# Design review: a minibinder against an Aquimarina lipocalin

The starting design was an 87-residue minibinder that laid its first helix and a β-sheet against a lipocalin family protein from Aquimarina. All structures and binding effects described here were computed, not measured.

Target sequence: MKKLNLLILVFATIFIACNKDDDASNEETSSNKELIVGKWDVTSIIVDGITLDADDCELNSTIHIKEDGTYEEQIYGGFVGSCMPDDLDKGTWELSENILTLTLDELGNAIRLTFNHTILELTETTLKYEFEDEDILDDGTVDPFKEVWTFTRMK

Starting binder: SLERYLEIKAELEEEARALALELVGSPNAVVEKFKFKDRKGTYDVVATLSDEDEDATTYRAFEFVFPKDEPGYGSRELLDPVIIPKQ

Modelled complex:
């Protein structure tokens, strides 16, 4: 493997050829703020690589990302054939680069929980993001898992 | 059935109430709110509590994870306590 100084030199010539791409990243983030605003229906959920069944109640869920910086999310649960909405989640959102941050403020006036989502795809019709969470087993073991949610824009 | 789902929710919220009050161990503690989540393989209940003394009100939140297919639960405190001094 070459010395670090040689790698830096090669990297510098690549920078000269591609310096405009960094500015496009900032413009793309601003465009993404405009794209993410809207109402979105969940169309697919993957939990640790396993796609939830098409009749899973969570697939009825929606998120409304509003231009004023607030959001509302309606999650569904229950038994197949008898899906029930959970309490409506409300809070604020921020988008920085490809990270959508939702801050839930329904747990009491003084308590707020923040959830980060990595955007994998955002177009006029599709929002796809991933996030990590944890199960806690009765012996205290922490069991991390990853979810990927795909949404289609509501008309 | 919808009735059975609502029974599960009520039972687990009441169990979460008892567990959260035991964890805080204060006679002044009150469960303020539940957030119930029907997840893959578990029901998750977040209980938010207030604990008031002469100097401040302290807010705490606990998550209880109840497996659907076995007895028992896991728990954790979600945030550092939020202390609001009295005026």
């Amino acid at each position: 493997m070459k010395k670090l100084n040689l790698l830096i030199l090669v990297f510098a010539t690549i920078f000269i050829a591609c310096n405009k791409d960094d500015d496009a990243s900032n413009e793309e983030t601003s465009s993404n703020k405009e794209l993410i605003v809207g109402k979105w229906d969940v169309t697919s959920i993957i939990v640790d690589g396993i796609t939830l069944d098409a009749d899973d109640c969570e697939l009825n869920s929606t998120i409304h990302i509003k231009e004023d910086g607030t959001y509302e999310e309606q999650i569904y649960g229950g038994f197949v054939g008898s899906c029930m909405p959970d309490d409506l989640d409300k809070g604020t959102w921020e988008l920085s680069e490809n990270i959508l941050t939702l801050t839930l403020d329904e747990l009491g006036n003084a308590i707020r929980l923040t959830f980060n989502h990595t955007i994998l795809e955002l177009t006029e019709t599709t929002l796809k993001y991933e996030f990590e969470d944890e199960d806690i087993l009765d012996d205290g073991t922490v069991d991390p898992f990853k979810e990927v949610w795909t949404f289609t824009r509501m008309k | 059935s919808l009735e059975r789902y609502l029974e599960i929710k009520a039972e687990l919220e009441e169990e979460a109430r008892a567990l959260a009050l035991e964890l805080v161990g204060s006679p002044n503690a009150v469960v303020e709110k539940f957030k119930f989540k029907d997840r893959k393989g578990t029901y998750d209940v977040v209980a938010t509590l207030s604990d008031e003394d002469e100097d401040a009100t302290t807010y705490r939140a606990f998550e209880f994870v109840f497996p659907k297919d076995e007895p028992g639960y896991g728990s954790r405190e979600l945030l550092d306590p939020v202390i609001i001094p009295k005026q």

Residues belong to the binder unless marked as the target's. Helix 1 rested on the target loop carrying Phe79 and Met84. Thr48, Tyr59, Leu78 and Leu79 covered a hydrophobic patch of target Leu107, Ala110, Ile111 and Leu113, while Lys35, Arg39 and Arg76 paired with target carboxylates. Each round mutated the reference, meaning the best design so far, and was judged against it.

## Strand 3 and the hydrophobic patch

In round 1, with Y43F and Y59E, the binder was predicted to grip the target far worse. Tyr59 had lain against target Ala110 and Ile111, a plausibly poor setting for a carboxylate. No reliable pose emerged to separate the two mutations.

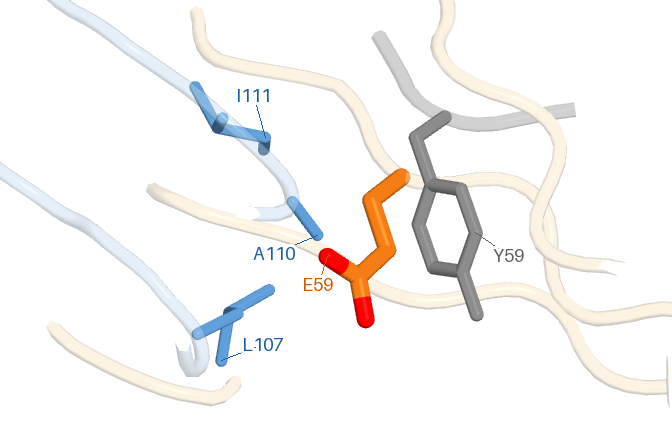
Y59E beside target Leu107, Ala110 and Ile111, with the old side chain gray, the new one orange and target residues blue. In every panel, a dashed line is a polar contact in that particular model; only those that persist from model to model count as bonds in the text.

Computed affinity following Y59F, E63G and G74F in round 2 turned out far lower. Phe59 kept the tyrosine's partners and Phe74 reached target Ile136, but the pose shifted. The contacts leave the loss unexplained; adding one strand glycine and removing another may have disturbed the sheet.

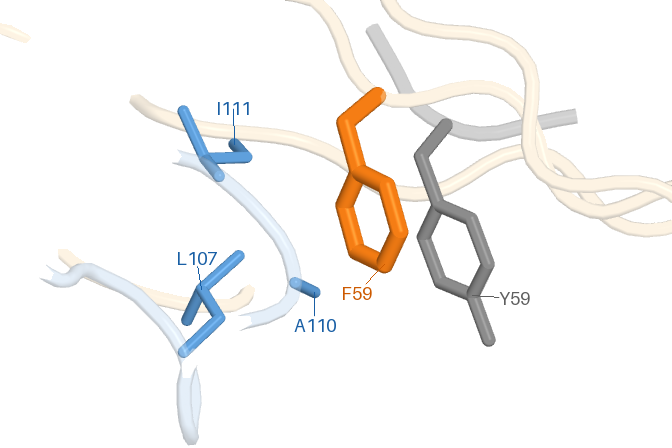
Y59F beside target Leu107, Ala110 and Ile111.

For round 3's E63V, Y73E and L79W variant, predicted binding deteriorated. Trp79 added target Ile111 to the existing contact with target Leu113, but positions 63 and 73 lost their faint contacts. The binder docked differently, perhaps to accommodate the indole.

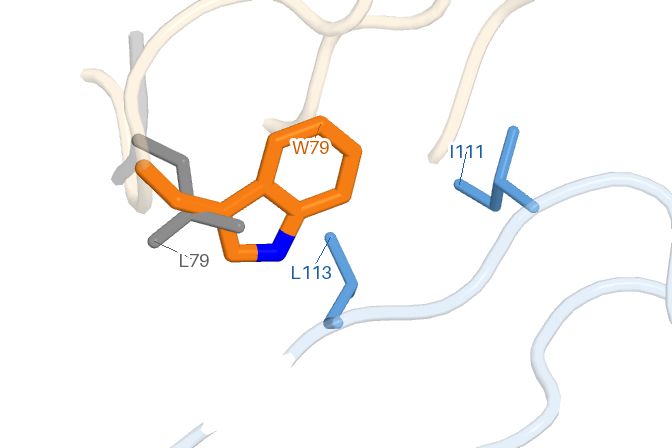
L79W near target Ile111 and Leu113, with the old binder laid onto the new pose.

## Strands 1 and 4 and the target's carboxylates

My reading of round 4's prediction was that R4M and R39M weakened binding. Met4 still met target Phe79, whereas Met39 gave up salt bridges to target Asp133 and Glu147, making that lost charge the likelier cause.

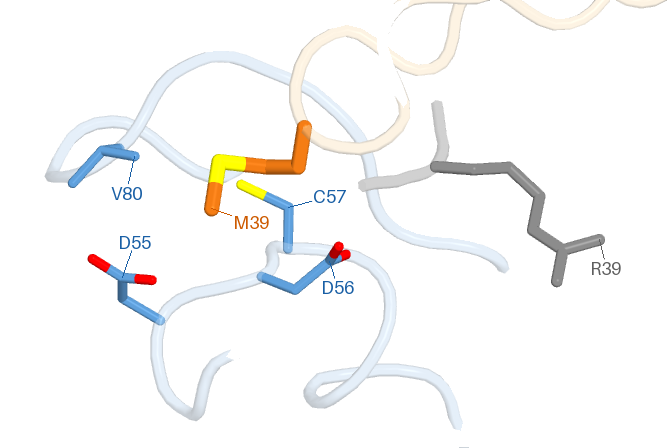
R39M near target Asp55, Asp56 and Cys57, with the old binder laid onto the new pose.

With R39K and E54P in round 5, the modelled binder gripped worse. Lys39 kept target Glu147 and traded target Asp133 for Glu58, while Arg76 lost a salt bridge as the pose shifted. Position 54 stayed off the target, although proline could have strained its loop.

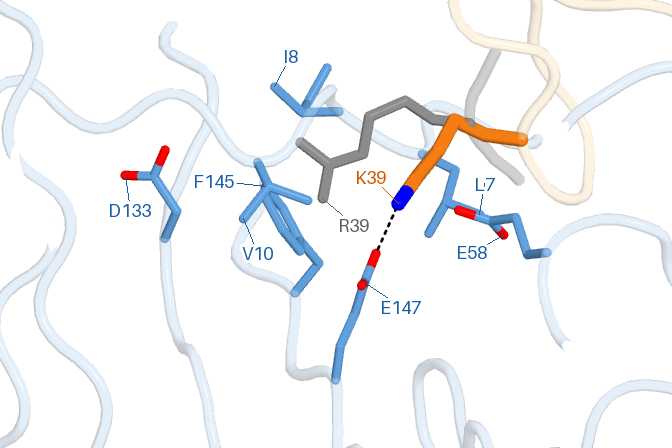
R39K among target Glu58, Asp133, Phe145 and Glu147.

Predicted affinity following K35N and D38Y in round 6 was about unchanged. Asn35 hydrogen-bonded to target Asp87 but lacked the lysine's bridge to target Asp89. Tyr38 leaned on target Phe79 instead of bonding to the backbone of target Gly78. Gains and losses may have cancelled, and neither mutation was kept.

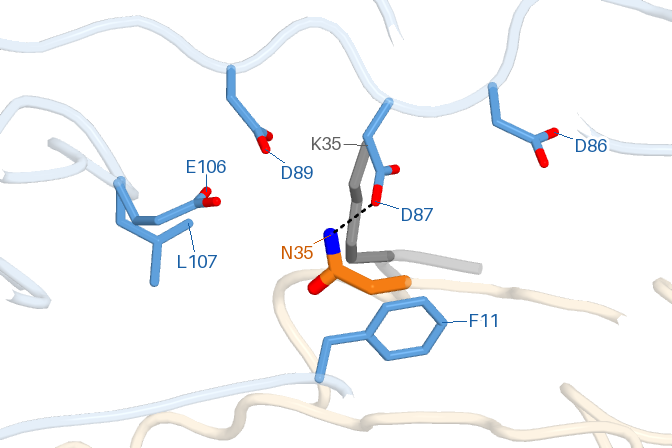
K35N near target Phe11, Asp87 and Asp89.

For the L6V, P71A and R76M variant of round 7, binding was expected to deteriorate. Met76 stayed against target Ile136 but lost the bridges to target Asp133 and Glu134, and the shorter Val6 scarcely reached target Met84. Either loss could have mattered.

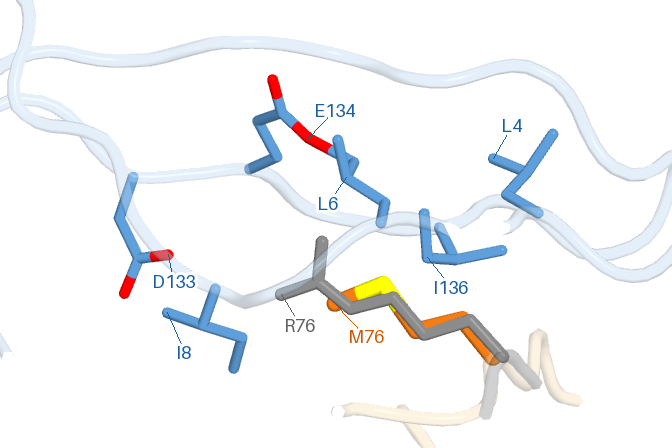
R76M beside target Asp133, Glu134 and Ile136.

In round 8, the prediction suggested that R4K and R39A weakened binding. Lys4 retained target Phe79, but Ala39 lost all the arginine's partners, again implying a need for a long cation there.

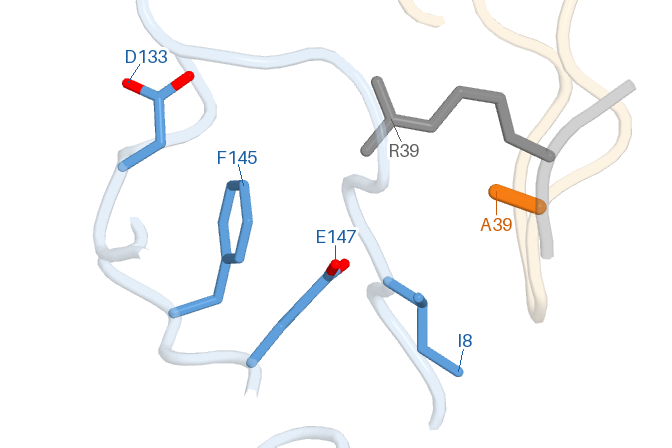
R39A near target Asp133, Phe145 and Glu147.

## Along strand 3

With Y59D, A61L and E63R in round 9, the binder's predicted grip was far worse, and it could not be placed reliably. As in round 1, an acid had replaced the ring facing target Ala110 and Ile111, a likely but unisolated cause.

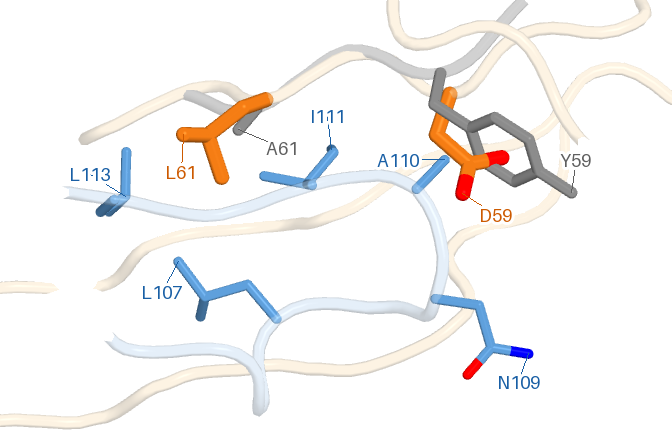
Y59D and A61L near target Ala110, Ile111 and Leu113, with the variant laid onto the earlier pose.

Modelled affinity following S1N, Y43L and A61L in round 10 came out lower. Leu61 engaged target Ile111 and Leu113, where alanine had only grazed the former. However, the binder shifted and Asp38 lost its hydrogen bond to target Gly78, possibly offsetting the added packing.

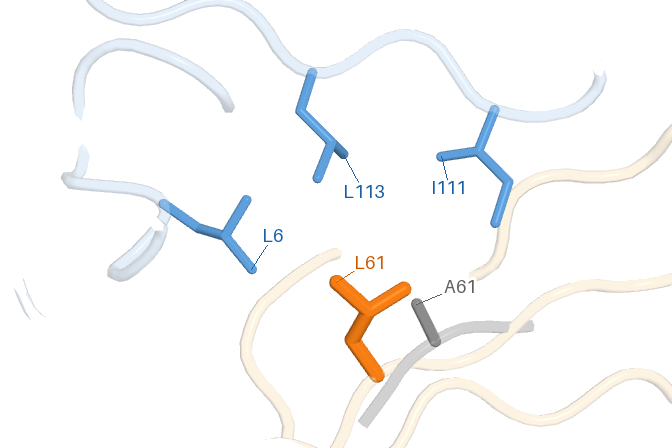
A61L beside target Leu6, Ile111 and Leu113.

For round 11's V65I and E70K variant, predicted binding improved, and it replaced the starting design as the reference. Position 65 moved from target Ile136 to Asp135, and Lys70 brushed target Asp138, where reversing the charge may have helped. Arg39 lost both original salt bridges, so the contacts explain the gain only partly.

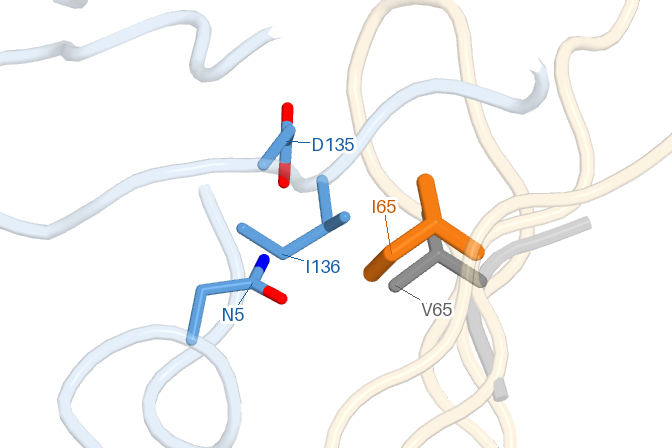
V65I beside target Asp135 and Ile136.

## Strands 1 and 2 around target Asp89 and Leu107

I took round 12's prediction to mean that K37Y and D38N weakened binding. Lys37 had bridged target Asp86 and Asp89 in this reference, and Tyr37 found no lasting partner. Asn38 kept the bond to target Gly78, but helix 1 lost packing as the pose moved, which may have added to the cost.

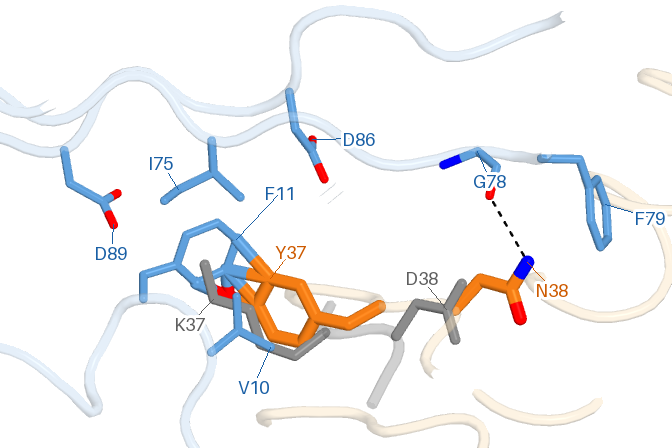
K37Y and D38N near target Gly78, Phe79, Asp86 and Asp89.

With T48M and R60L in round 13, the computed grip was worse. Met48 reached target Glu106 and Ile111 but left the threonine's partner, target Leu107. Position 60 remained marginal, and helix 1 again shed contacts in a shifted pose.

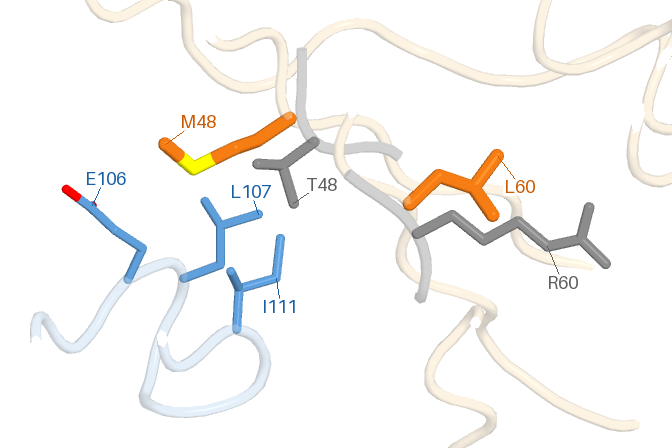
T48M and R60L near target Glu106, Leu107 and Ile111.

Predicted affinity following L2I, D44N and T48F in round 14 turned out higher, and all three were carried forward. Unlike methionine, Phe48 kept target Leu107 while adding target Glu106, Ile111 and Leu113, suggesting that a broad ring suited the patch. Asn44 removed a like charge near target Asp135 and may share the credit. Ile2 still rested on target Met84.

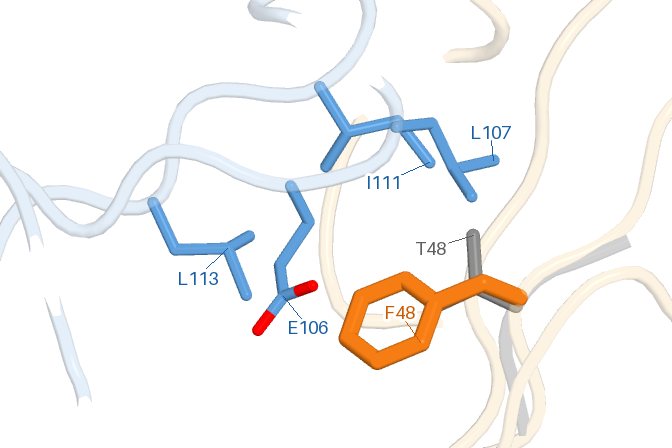
T48F among target Glu106, Leu107, Ile111 and Leu113.

For the E32A and V82A variant of round 15, modelled binding deteriorated. Position 32 still met target Leu107 and position 82 still grazed target Ala110, so the contacts offer no clear reason.

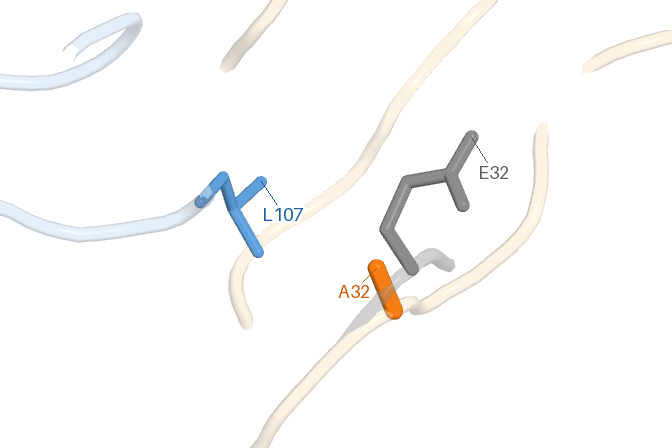
E32A beside target Leu107.

In round 16, the prediction indicated that K37Y and R39K strengthened binding, and both joined the reference. Lys37 had by then only skimmed target Asp86, so Tyr37 probably sacrificed little in gaining a hydrogen bond to target Asp89. Lys39 left target Phe145 but bridged target Glu58 as well as Glu147, and Lys35 gained polar partners. Both mutations had appeared in losing variants, so background and accompanying mutations apparently mattered.

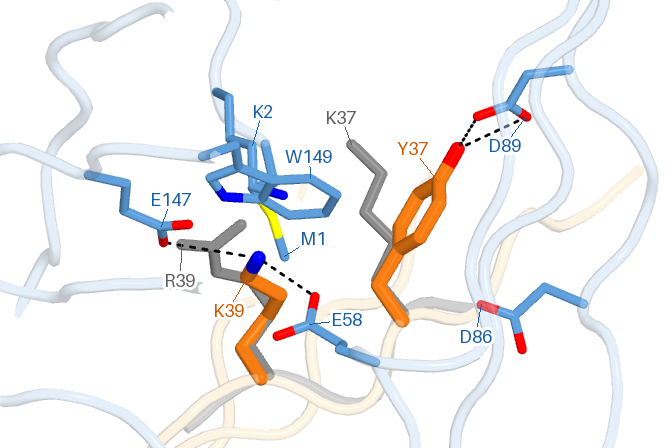
R39K and K37Y near target Glu58, Asp86, Asp89 and Glu147.

With K35R, Y59F and G74R in round 17, the binder was predicted to grip worse. Phe59 retained its partners, but Arg35 lost the salt bridge to target Asp87, and Arg74 lost glycine's backbone hydrogen bond with target Ile136. Those polar losses seemed the likelier causes.

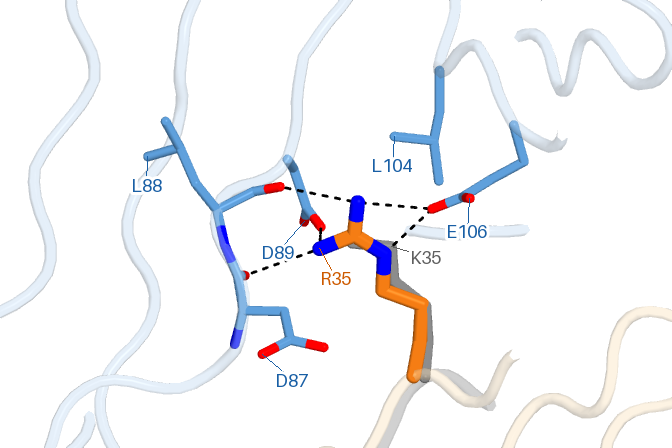
K35R among target Asp87, Leu88, Asp89 and Glu106.

## The whole interface

The best design came from round 16 and was predicted to bind far better than the start. It carried L2I, K37Y, R39K, D44N, T48F, V65I and E70K.

Final binder: SIERYLEIKAELEEEARALALELVGSPNAVVEKFKFYDKKGTYNVVAFLSDEDEDATTYRAFEFIFPKDKPGYGSRELLDPVIIPKQ

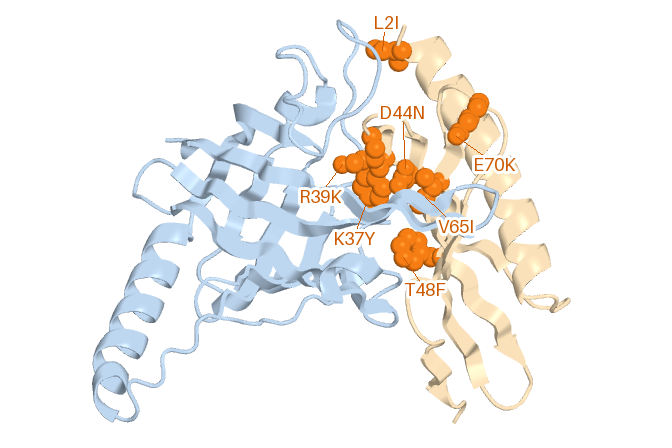
The final complex, with the target pale blue, the binder pale orange and side chains that differ from the start as orange spheres.

The predictions favored aromatic rings at 48 and 59 over the target's Leu107–Leu113 patch, flanked by Leu78 and Leu79. Around the patch they favored cations at 33, 35, 39 and 76 facing target carboxylates, with Tyr37 as a context-dependent hydrogen bond donor. The best model also kept Ile2, Tyr5 and Leu6 on the target's Phe79–Met84 loop, and Ile65 and Gly74 beside target Ile136.

They disfavored acids at 59, neutral residues at 39 or 76, bulky replacements for Gly74, and added bulk that displaced the binder. Removing acids near target Asp135 and Asp138 accompanied gains. Because every round combined mutations, each of these positional preferences remains an inference.